A protein surface crowded with charged side chains poses an awkward chemical problem: a binder has to displace water from those charges and offer something in return. The target here is a pyruvate/ketoisovalerate oxidoreductase catalytic domain-containing protein from unclassified Candidatus Aminicenantes, possibly a single domain of it, and the binder is an antibody Fv. All structures and binding outcomes that follow are computed estimates, and none has been measured.

Target sequence: MKETLEIRWHGRAGQGVVTAAVTLADVLSSEKGKHVQAFPEFGAEKRGAPILAFNRISQKPIRSHSQVYYPDIVVVTDPSLLGLVDISEGAKDDAIFLMNTTFDVPLVRERLNLGKRKIYALDAYSIARHELGRAIPNVPMVAALVKILSLMDLDKFRENIKVSLAKKLRPEVVEMNLRTIDRAFNEVKEG

Starting design: VH: QVQLQQSGPELVRPGASVKISCKASGYDLTGAIFNWVKQRPGQGLEWIGWIESIQGETKYNEKFKGKATLTVDKSSSTAFMQLSSLTSEDSAVYFCATREGPQLGYWGQGTTVTVSS VL: DIVMTQAAFSNPVTLGTSASISCRSSKSAYDSSRGTLLYWYLQRPGQSPQLLIYRASNRASGVPDRFSGSGSGTDFALRISRVEAEDVGVYYCGQSGELRYTFGTGTKLELK

The predicted pose of the binder on its target:
């Protein structure tokens, strides 16, 4: 395991990309010995425009506050960004990609020249539309990321989310989020 | 809590078009999915279609393709349905509803459309 | 296309007694990844439909416990214990396979 794991999120402004990174950080920060950052790309924000968010995860205090230039993990939350922006820019040769897409992964690999890097895919919009009744991919994408990186056991992740959400949401809505997490764990696949 | 306010009644001539609205208010409506349901006098409920407010993706009941066109204004959390080439069979109350999970948890008050020569 | 079948009228009931409303789907309402996608709605006179039951047996928020849903596969029932005057209206079952909705024709609950 690398000393510091660096994650770059590609999404669109107003679709909860920064919230996804913050959610991951909040969930992981409950674990002793983990230090997690979450922050947006600094600069201009236009609604609907491509936007970046970042995480750093370490077993030691993190002193850097710079943008993530050389990610270990690239997460794409909106499939319209595939081919629109260079999601591979600066990505390490062994970087892992997690994509919200129904596109054929071998085709995506070829067209975006991703080489032999691991690619995981999930139809996060479909899961969210059905289980949440909202077309927001952030919870299913966070859950998929936790699974593919083995950042937290599923039962522990469910419990942390359940406790956090129960403080402000009705039991029905909490259950919807737990179903979203369970489906994301079941449905994310390496392509 | 989500509340849905629909536009007022419409009296229209055969062959015309009408556009009715459904404005959502309440907590975080990001990504809301608006459904439309038709109810003719003395009849049951008939699903027309839905539209989601992030990508603008739609799904229609085949019966209403070409009849109904769904759009959404993200900035005002307002969904619209246009009904074209109106006939007497289009005279009905039209409801909008949003999801809570897969179920239709919140319903508007309905908009009566009357097609009369 | 899934057809949802209901009788047009329930047997008339006396206030305070129980009622049962049946719904049958032409295909199973069960989806292996999404579960049982069956719902019950009440439309009171002059009002919009109101969700009562989701996923066959779960009461929606604010729905009294005298309403209960049961059934699986193609056969479902809504039961109302201790019927009250406010329960008068038309009850619809519905399903949402592949996020497409179909409704039964509705069953009118009548009082003696």
């Amino acid at each position: 395991m690398k000393e510091t794991l660096e994650i770059r999120w590609h999404g669109r402004a107003g679709q909860g990309v920064v919230t996804a990174a913050v959610t991951l950080a909040d969930v992981l920060s409950s674990e002793k010995g983990k230090h997690v950052q979450a922050f947006p790309e600094f600069g201009a924000e236009k609604r609907g425009a491509p936007i970046l968010a970042f995480n750093r995860i370490s077993q030691k205090p993190i002193r850097s506050h710079s943008q993530v230039y050389y990610p270990d993990i690239v997460v794409v939350t909106d499939p319209s960004l595939l081919g629109l922006v260079d999601i591979s820019e600066g990505a390490k040769d062994d970087a892992i990609f997690l994509m919200n897409t129904t596109f054929d992964v071998p085709l995506v690999r070829e067209r975006l020249n991703l080489g032999k890097r691991k690619i995981y895919a999930l139809d996060a919009y479909s899961i969210a539309r059905h289980e949440l009744g909202r077309a927001i991919p952030n919870v299913p994408m966070v859950a998929a990321l936790v699974k593919i990186l083995s950042l937290m056991d599923l039962d522990k992740f469910r419990e942390n989310i359940k406790v956090s959400l129960a403080k402000k949401l009705r039991p029905e809505v909490v259950e919807m989020n737990l179903r979203t997490i369970d489906r994301a764990f079941n449905e994310v696949k390496e392509g | 809590q989500v509340q849905l306010q629909q536009s007022g009644p419409e009296l229209v001539r055969p062959g015309a078009s009408v556009k009715i609205s459904c404005k959502a208010s309440g907590y975080d409506l990001t990504g809301a999915i608006f459904n439309w349901v038709k109810q003719r006098p003395g009849q049951g409920l008939e699903w027309i279609g839905w539209i989601e407010s992030i990508q603008g993706e739609t799904k229609y009941n085949e019966k209403f393709k070409g009849k109904a066109t769904l759009t959404v204004d993200k900035s005002s959390s307002t969904a619209f349905m246009q009904l074209s080439s109106l006939t007497s069979e289009d005279s009905a109350v039209y409801f909008c509803a949003t999801r809570e999970g897969p179920q239709l948890g919140y319903w508007g008050q309905g908009t009566t459309v009357t097609v009369s020569s | 296309d899934i057809v949802m079948t209901q009788a047009a009228f329930s047997n008339p009931v006396t206030l305070g007694t129980s009622a049962s409303i049946s719904c049958r789907s032409s295909k199973s309402a069960y989806d292996s990844s999404r579960g049982t996608l069956l719902y019950w709605y009440l439309q009171r006179p002059g009002q919009s439909p109101q969700l009562l039951i989701y996923r066959a047996s779960n009461r929606a928020s604010g729905v009294p416990d005298r309403f209960s849903g049961s059934g699986s596969g193609t056969d479902f029932a809504l039961r109302i214990s201790r019927v009250e005057a406010e329960d008068v209206g038309v009850y619809y079952c519905g399903q949402s396979g592949e996020l497409r909705y179909t409704f039964g024709t509705g069953t009118k609950l009548e009082l003696k």

Numbering is sequential along each chain. Binder residues carry VH or VL, and residues without a prefix belong to the target.

The site centers on a helix ending in R129, H130, E131 and L132, and the loop that follows, G133 to I136. In the starting model, CDR-H1 hydrogen bonds to this loop, VH I33 and VH W50 lean against R129, and CDR-H3 reaches L132 and R170. The light chain faces H130, E131, R179 and R183.

Step 1, VH P102->N, gives a far poorer predicted binder. In the starting design this CDR-H3 proline rests against H130, whereas the variant cannot be placed on the target with confidence. Asparagine is more polar and leaves the backbone freer, so the loss may reflect either the missing ring contact or a less well organized loop.

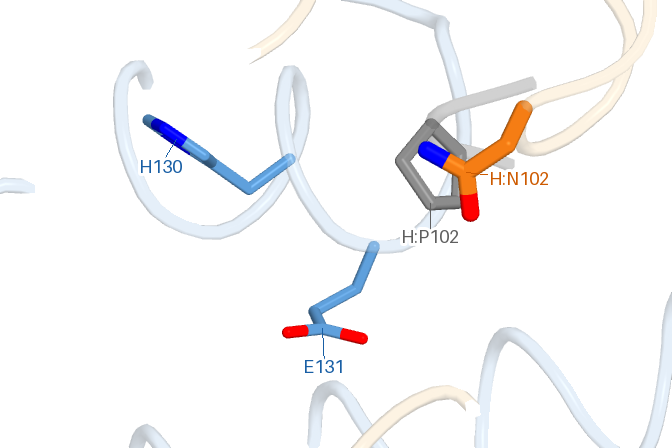
VH P102->N beside H130 and E131, with the old side chain gray, the new one orange and target residues blue. Each close-up shows one of several predicted models, with close polar atoms joined by dashes; only those that persist from model to model count as bonds in the text.

Step 2 is VL R55->Y, and computed binding goes down sharply. The CDR-L2 arginine forms a salt bridge with E131 and lies against R179, despite their shared positive charge. Tyrosine could in principle stack on R179, but it has no charge to pair with E131. No reliable complex emerges, which suggests that the salt bridge outweighs any repulsion.

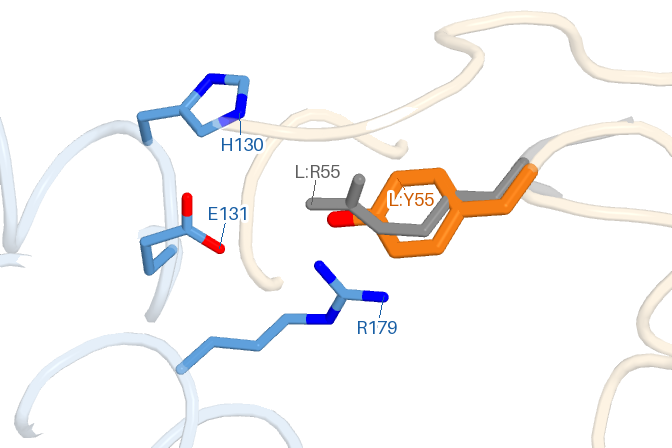
VL R55->Y overlaid on the earlier design's pose, near H130, E131 and R179.

In step 3, VL R55->Q is predicted to impair binding severely. Glutamine is flexible and can donate hydrogen bonds, but it is shorter than arginine and neutral, and the binding mode is again uncertain. With both an aromatic ring and an amide faring badly, the likeliest requirement is a positive charge that reaches E131.

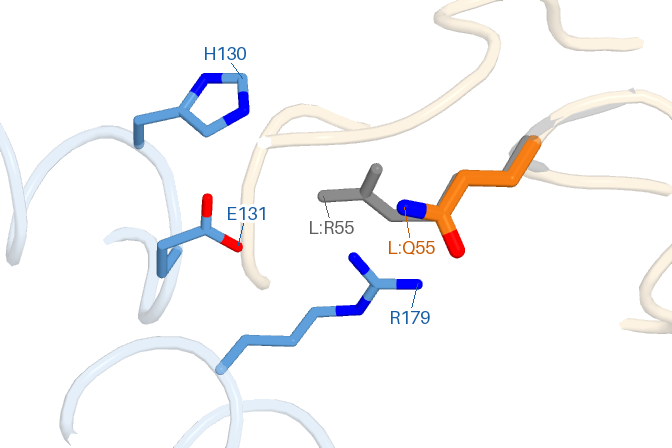
VL R55->Q superimposed on the earlier pose, with H130, E131 and R179.

Step 4 combines VH I54->L with VH E100->T, and predicted affinity is much lower. The CDR-H2 isoleucine sits against Q15, A135 and I136, while the CDR-H3 glutamate pairs with R170 and touches M176. The variant has no dependable model of the complex. Losing the ion pair is a more drastic change than exchanging isomeric side chains, but the two effects cannot be separated.

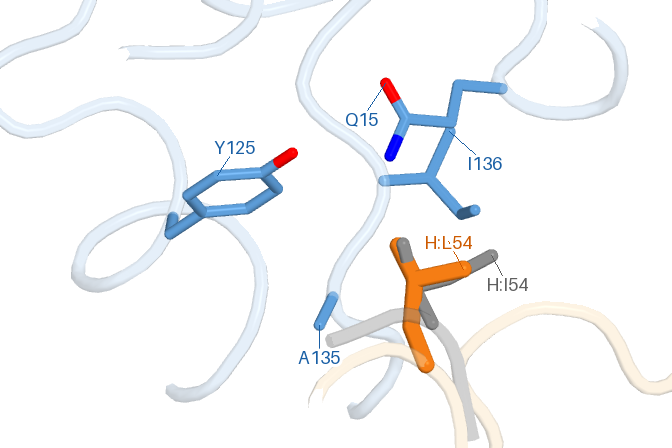
VH I54->L among Q15, Y125, A135 and I136.

Step 5, VH D28->S with VL L99->M, is computed to be strongly unfavorable. VH D28 bonds to R134 through a backbone hydrogen bond, and VL L99 in CDR-L3 only grazes R129 and H130. Serine removes a negative charge near an arginine, and methionine is more flexible than leucine. With no trustworthy pose for the variant, the contacts do not explain so large a loss.

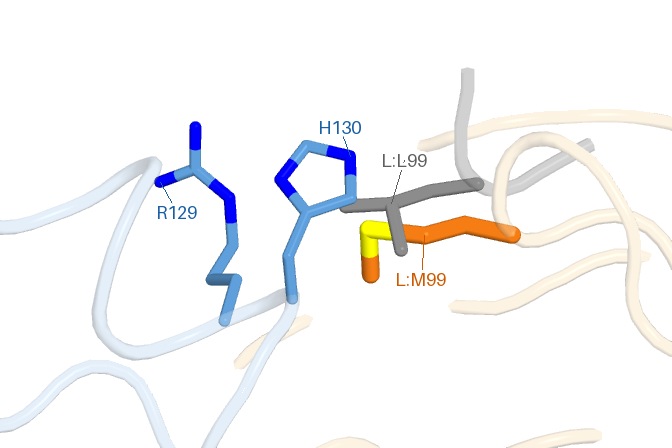
VL L99->M next to R129 and H130.

Step 6, VL S33->K, is predicted to improve binding and becomes the running best. The CDR-L1 serine just brushes R183, while the longer lysine also comes within light contact of E131 and E187. No salt bridge is modelled, but a positive charge near these glutamates could offer a diffuse attraction at the edge of the interface.

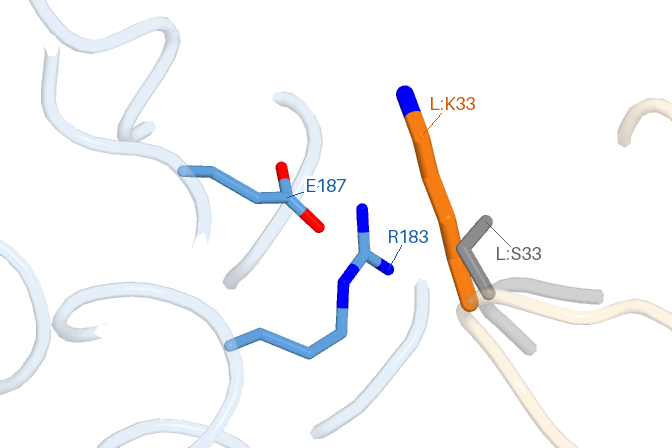
VL S33->K near R183 and E187.

Step 7 introduces VH I54->E and VH G105->R; computed binding goes up, and both are carried forward. The isoleucine lies against Q15 and A135, and the glutamate stays against Q15 while adding a hydrogen bond to it, which suits an amide neighbor. The glycine has no lasting target contact, and the arginine lands near R170, hardly an obvious advantage. Meanwhile VH E100 gains contact with V173 and approaches the similarly charged E172. The new hydrogen bond or a resettled CDR-H3 could contribute, and neither replacement can take the credit alone.

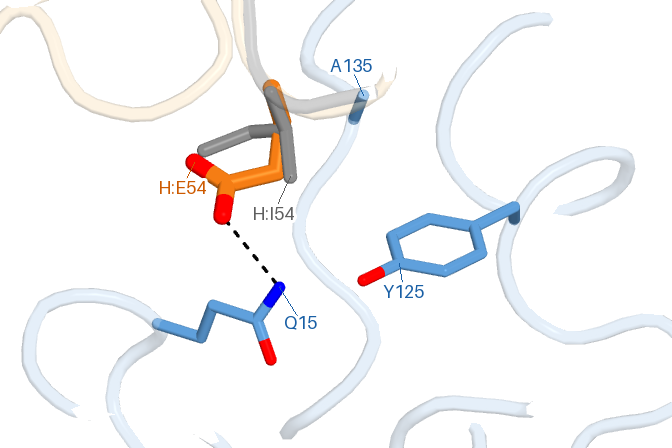
VH I54->E with Q15, Y125 and A135.

With VH Q55->Y and VL Y54->H in step 8, predicted affinity is lower. The CDR-H2 tyrosine keeps the glutamine's contact with Y125 and forms hydrogen bonds to Q15, D78 and Y125. At framework position VL 54, both the old and new rings only skim E172. Elsewhere, VH I33 loses contact with R134. The added bonds may come at the price of a poorer fit along the central loop, though either replacement could be responsible.

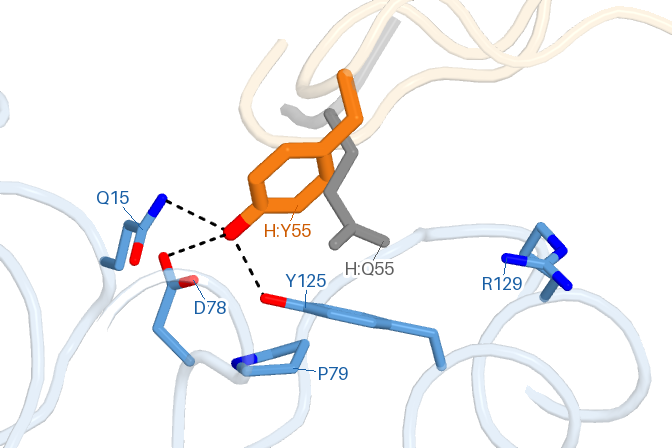
VH Q55->Y amid Q15, D78, P79, Y125 and R129.

Step 9, VH E52->W, yields a much poorer predicted binder. The CDR-H2 glutamate touches A135, and tryptophan reaches Y125 as well. However, VH T30 loses its backbone hydrogen bond to R134, and VH I33 comes away from G133 and R134. New light-chain contacts, VL R34 with R179 and VL Y54 with E172, do not compensate. The pattern suggests that the bulky indole tilts the Fv and lifts CDR-H1 off the target loop.

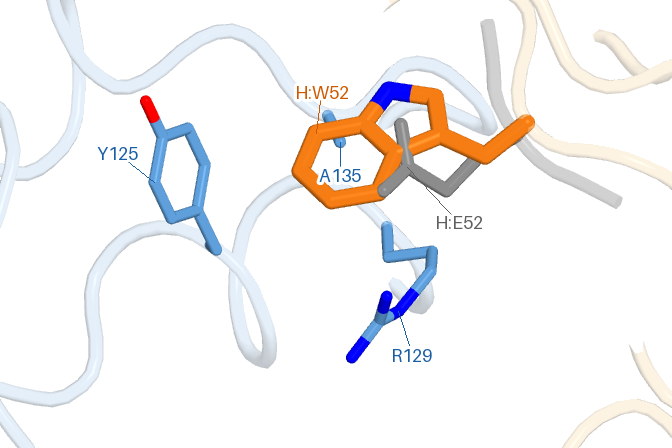
VH E52->W beside Y125, R129 and A135.

Step 10 pairs VH A32->L with VH R99->M and is computed to be favorable, so both join the running best. In CDR-H1, leucine sits firmly against R134, which alanine scarcely reaches. In CDR-H3, methionine retains the contact with G133 but gives up the arginine's hydrogen bond to the R129 backbone. VL R34 also loses a hydrogen bond to H130. Better nonpolar packing and one fewer positive charge near the target's arginines plausibly outweigh these losses, although the individual contributions are unknown.

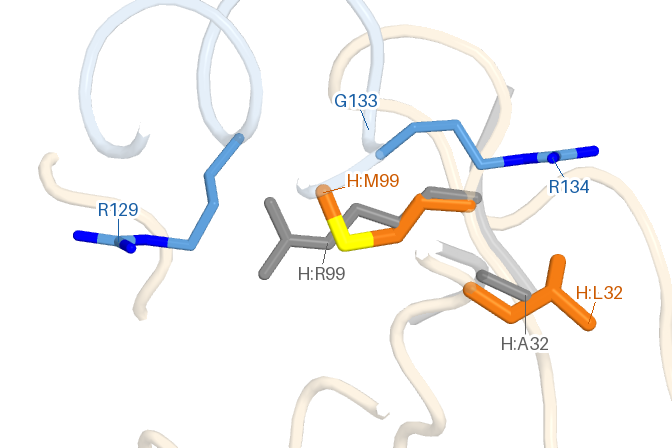
VH A32->L and VH R99->M around R129, G133 and R134.

Step 11 makes VH I33->S and VL R55->W, and computed binding falls steeply. Serine is too small to reproduce the isoleucine's coverage of R129, G133 and R134, and tryptophan cannot form the salt bridge to E131. The complex is no longer confidently modelled. Since the other replacements of VL R55 are very damaging by themselves, this step says little about VH I33 alone.

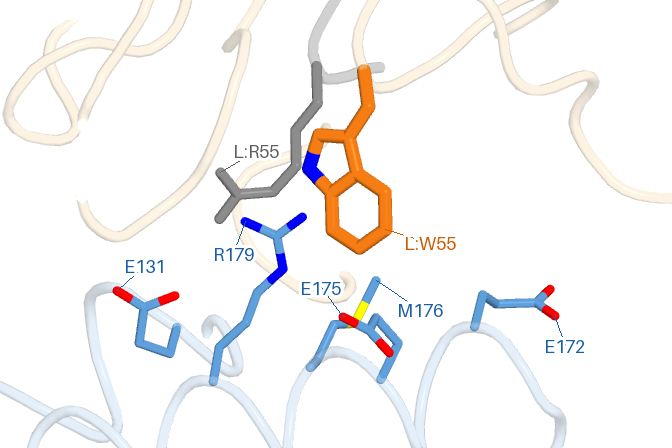
VL R55->W with E131, E172, E175, M176 and R179.

In step 12, VH G101->E together with VL L99->T is predicted to impair binding greatly. The glycine forms a main-chain hydrogen bond with L132, and in the running best the leucine is settled against R129 and H130. The variant's placement is unreliable. Glutamate may crowd this close backbone approach and bring unwelcome charge toward E131 and E172, while threonine offers less nonpolar surface than leucine; either could matter.

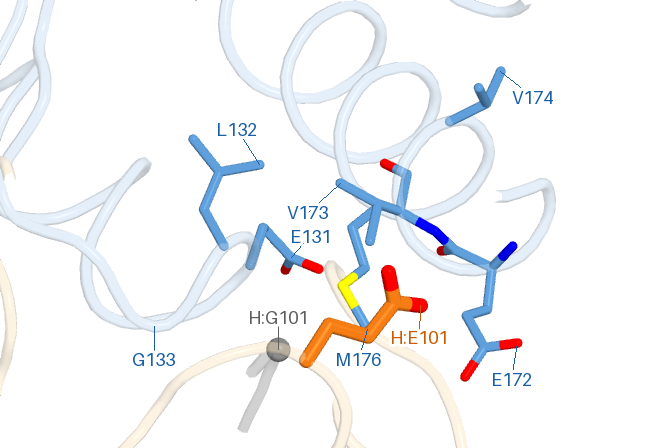
VH G101->E laid over the earlier pose, near E131, L132, G133, E172 and M176.

Step 13, VL D31->T, leaves predicted affinity essentially unchanged and is not kept. Neither side chain at this CDR-L1 position holds a consistent contact with the target, so the lost charge appears to matter little. VH E54 picks up a contact with Y125, without evident benefit.

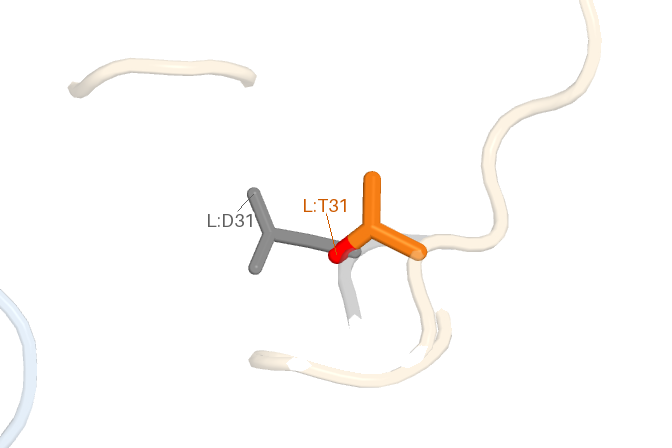
VL D31->T, with no target residue close enough to be drawn.

Step 14 applies VH G101->A and VH Y106->G, giving a far poorer predicted binder. Alanine preserves the main-chain bond to L132 and adds contact with E131 and L132. Glycine, however, abolishes the tyrosine's hydrogen bond to R170. VH E100 leaves V173, and VH E54 touches Y125 but nears the negative D78; a new bond from VL S61 to E172 does not rescue the design. Removing the tyrosine may loosen CDR-H3, though strain from the alanine cannot be excluded.

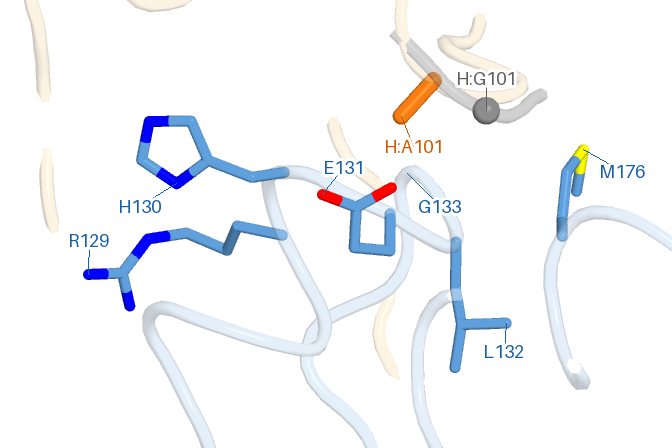
VH G101->A among R129, H130, E131, L132, G133 and M176.

For step 15, VH R105->E, predicted affinity is drastically lower. The arginine sits near R170, so reversing its charge looks attractive on paper, yet no credible binding mode results. The neighborhood also holds E172, and VH E100 already pairs with R170, so another carboxylate may overload it with negative charge. Glycine and arginine are both accommodated here, making this stronger evidence against glutamate than for arginine.

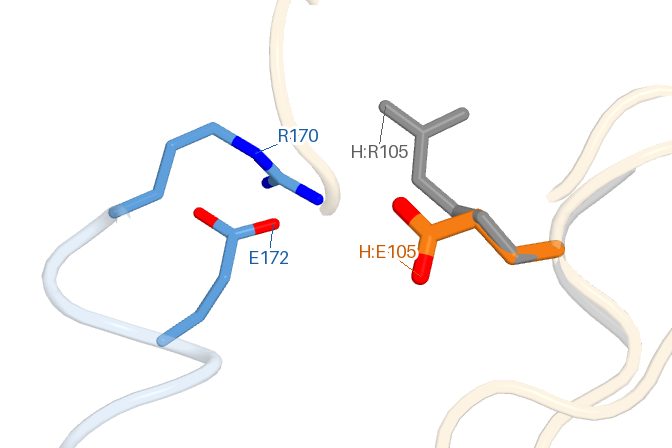
VH R105->E overlaid on the earlier design's pose, beside R170 and E172.

Step 16, VL G97->E, is computed to be roughly neutral, and the running best stands. This CDR-L3 position makes no persistent target contact as either glycine or glutamate. The added side chain seems to find room without finding a partner.

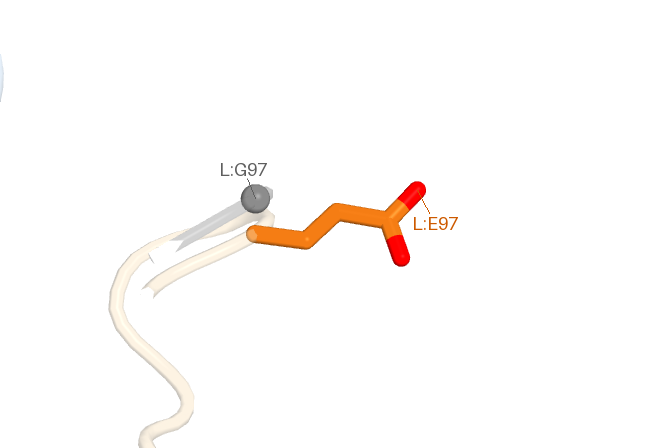
VL G97->E, which has no target residue near enough to show.

The best design overall is the one from step 10, carrying VH A32->L, VH I54->E, VH R99->M, VH G105->R and VL S33->K. It is a far better predicted binder than the start, with a confidently modelled interface. In this model VH E54 rests against A135 without the earlier bond to Q15, and VH Q55 hydrogen bonds to D78 and Y125.

Final design: VH: QVQLQQSGPELVRPGASVKISCKASGYDLTGLIFNWVKQRPGQGLEWIGWIESEQGETKYNEKFKGKATLTVDKSSSTAFMQLSSLTSEDSAVYFCATMEGPQLRYWGQGTTVTVSS VL: DIVMTQAAFSNPVTLGTSASISCRSSKSAYDSKRGTLLYWYLQRPGQSPQLLIYRASNRASGVPDRFSGSGSGTDFALRISRVEAEDVGVYYCGQSGELRYTFGTGTKLELK

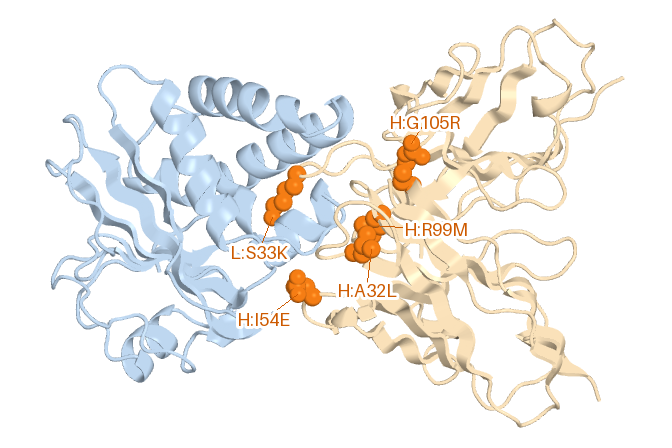
The whole final complex, with the target pale blue, the binder pale orange and side chains that differ from the start as orange spheres.

The predictions favor a binder that holds the R129 to I136 stretch with backbone hydrogen bonds and close nonpolar packing. VH D28, T30, G31 and G101 supply the bonds. Hydrophobic side chains at VH 32, 33, 50 and 99 and VL 99 cover R129, H130, G133 and R134, and proline is preferred to asparagine at VH 102. Around this core, the clearest preference is for arginine at VL 55, facing E131. The favored designs also meet R170 with VH E100 and VH Y106, although neither is varied alone. At the rim, lysine at VL 33 is predicted to help, and glutamate is compatible with VH 54.

The same predictions argue against a neutral residue at VL 55, a bulky ring at VH 52 and glutamate at VH 105, and less conclusively against enlarging VH G101. Replacements at VL 31 and VL 97, away from the target, bring no computed gain. Above all, they disfavor extra peripheral contacts that cost CDR-H1 its hold on G133 and R134.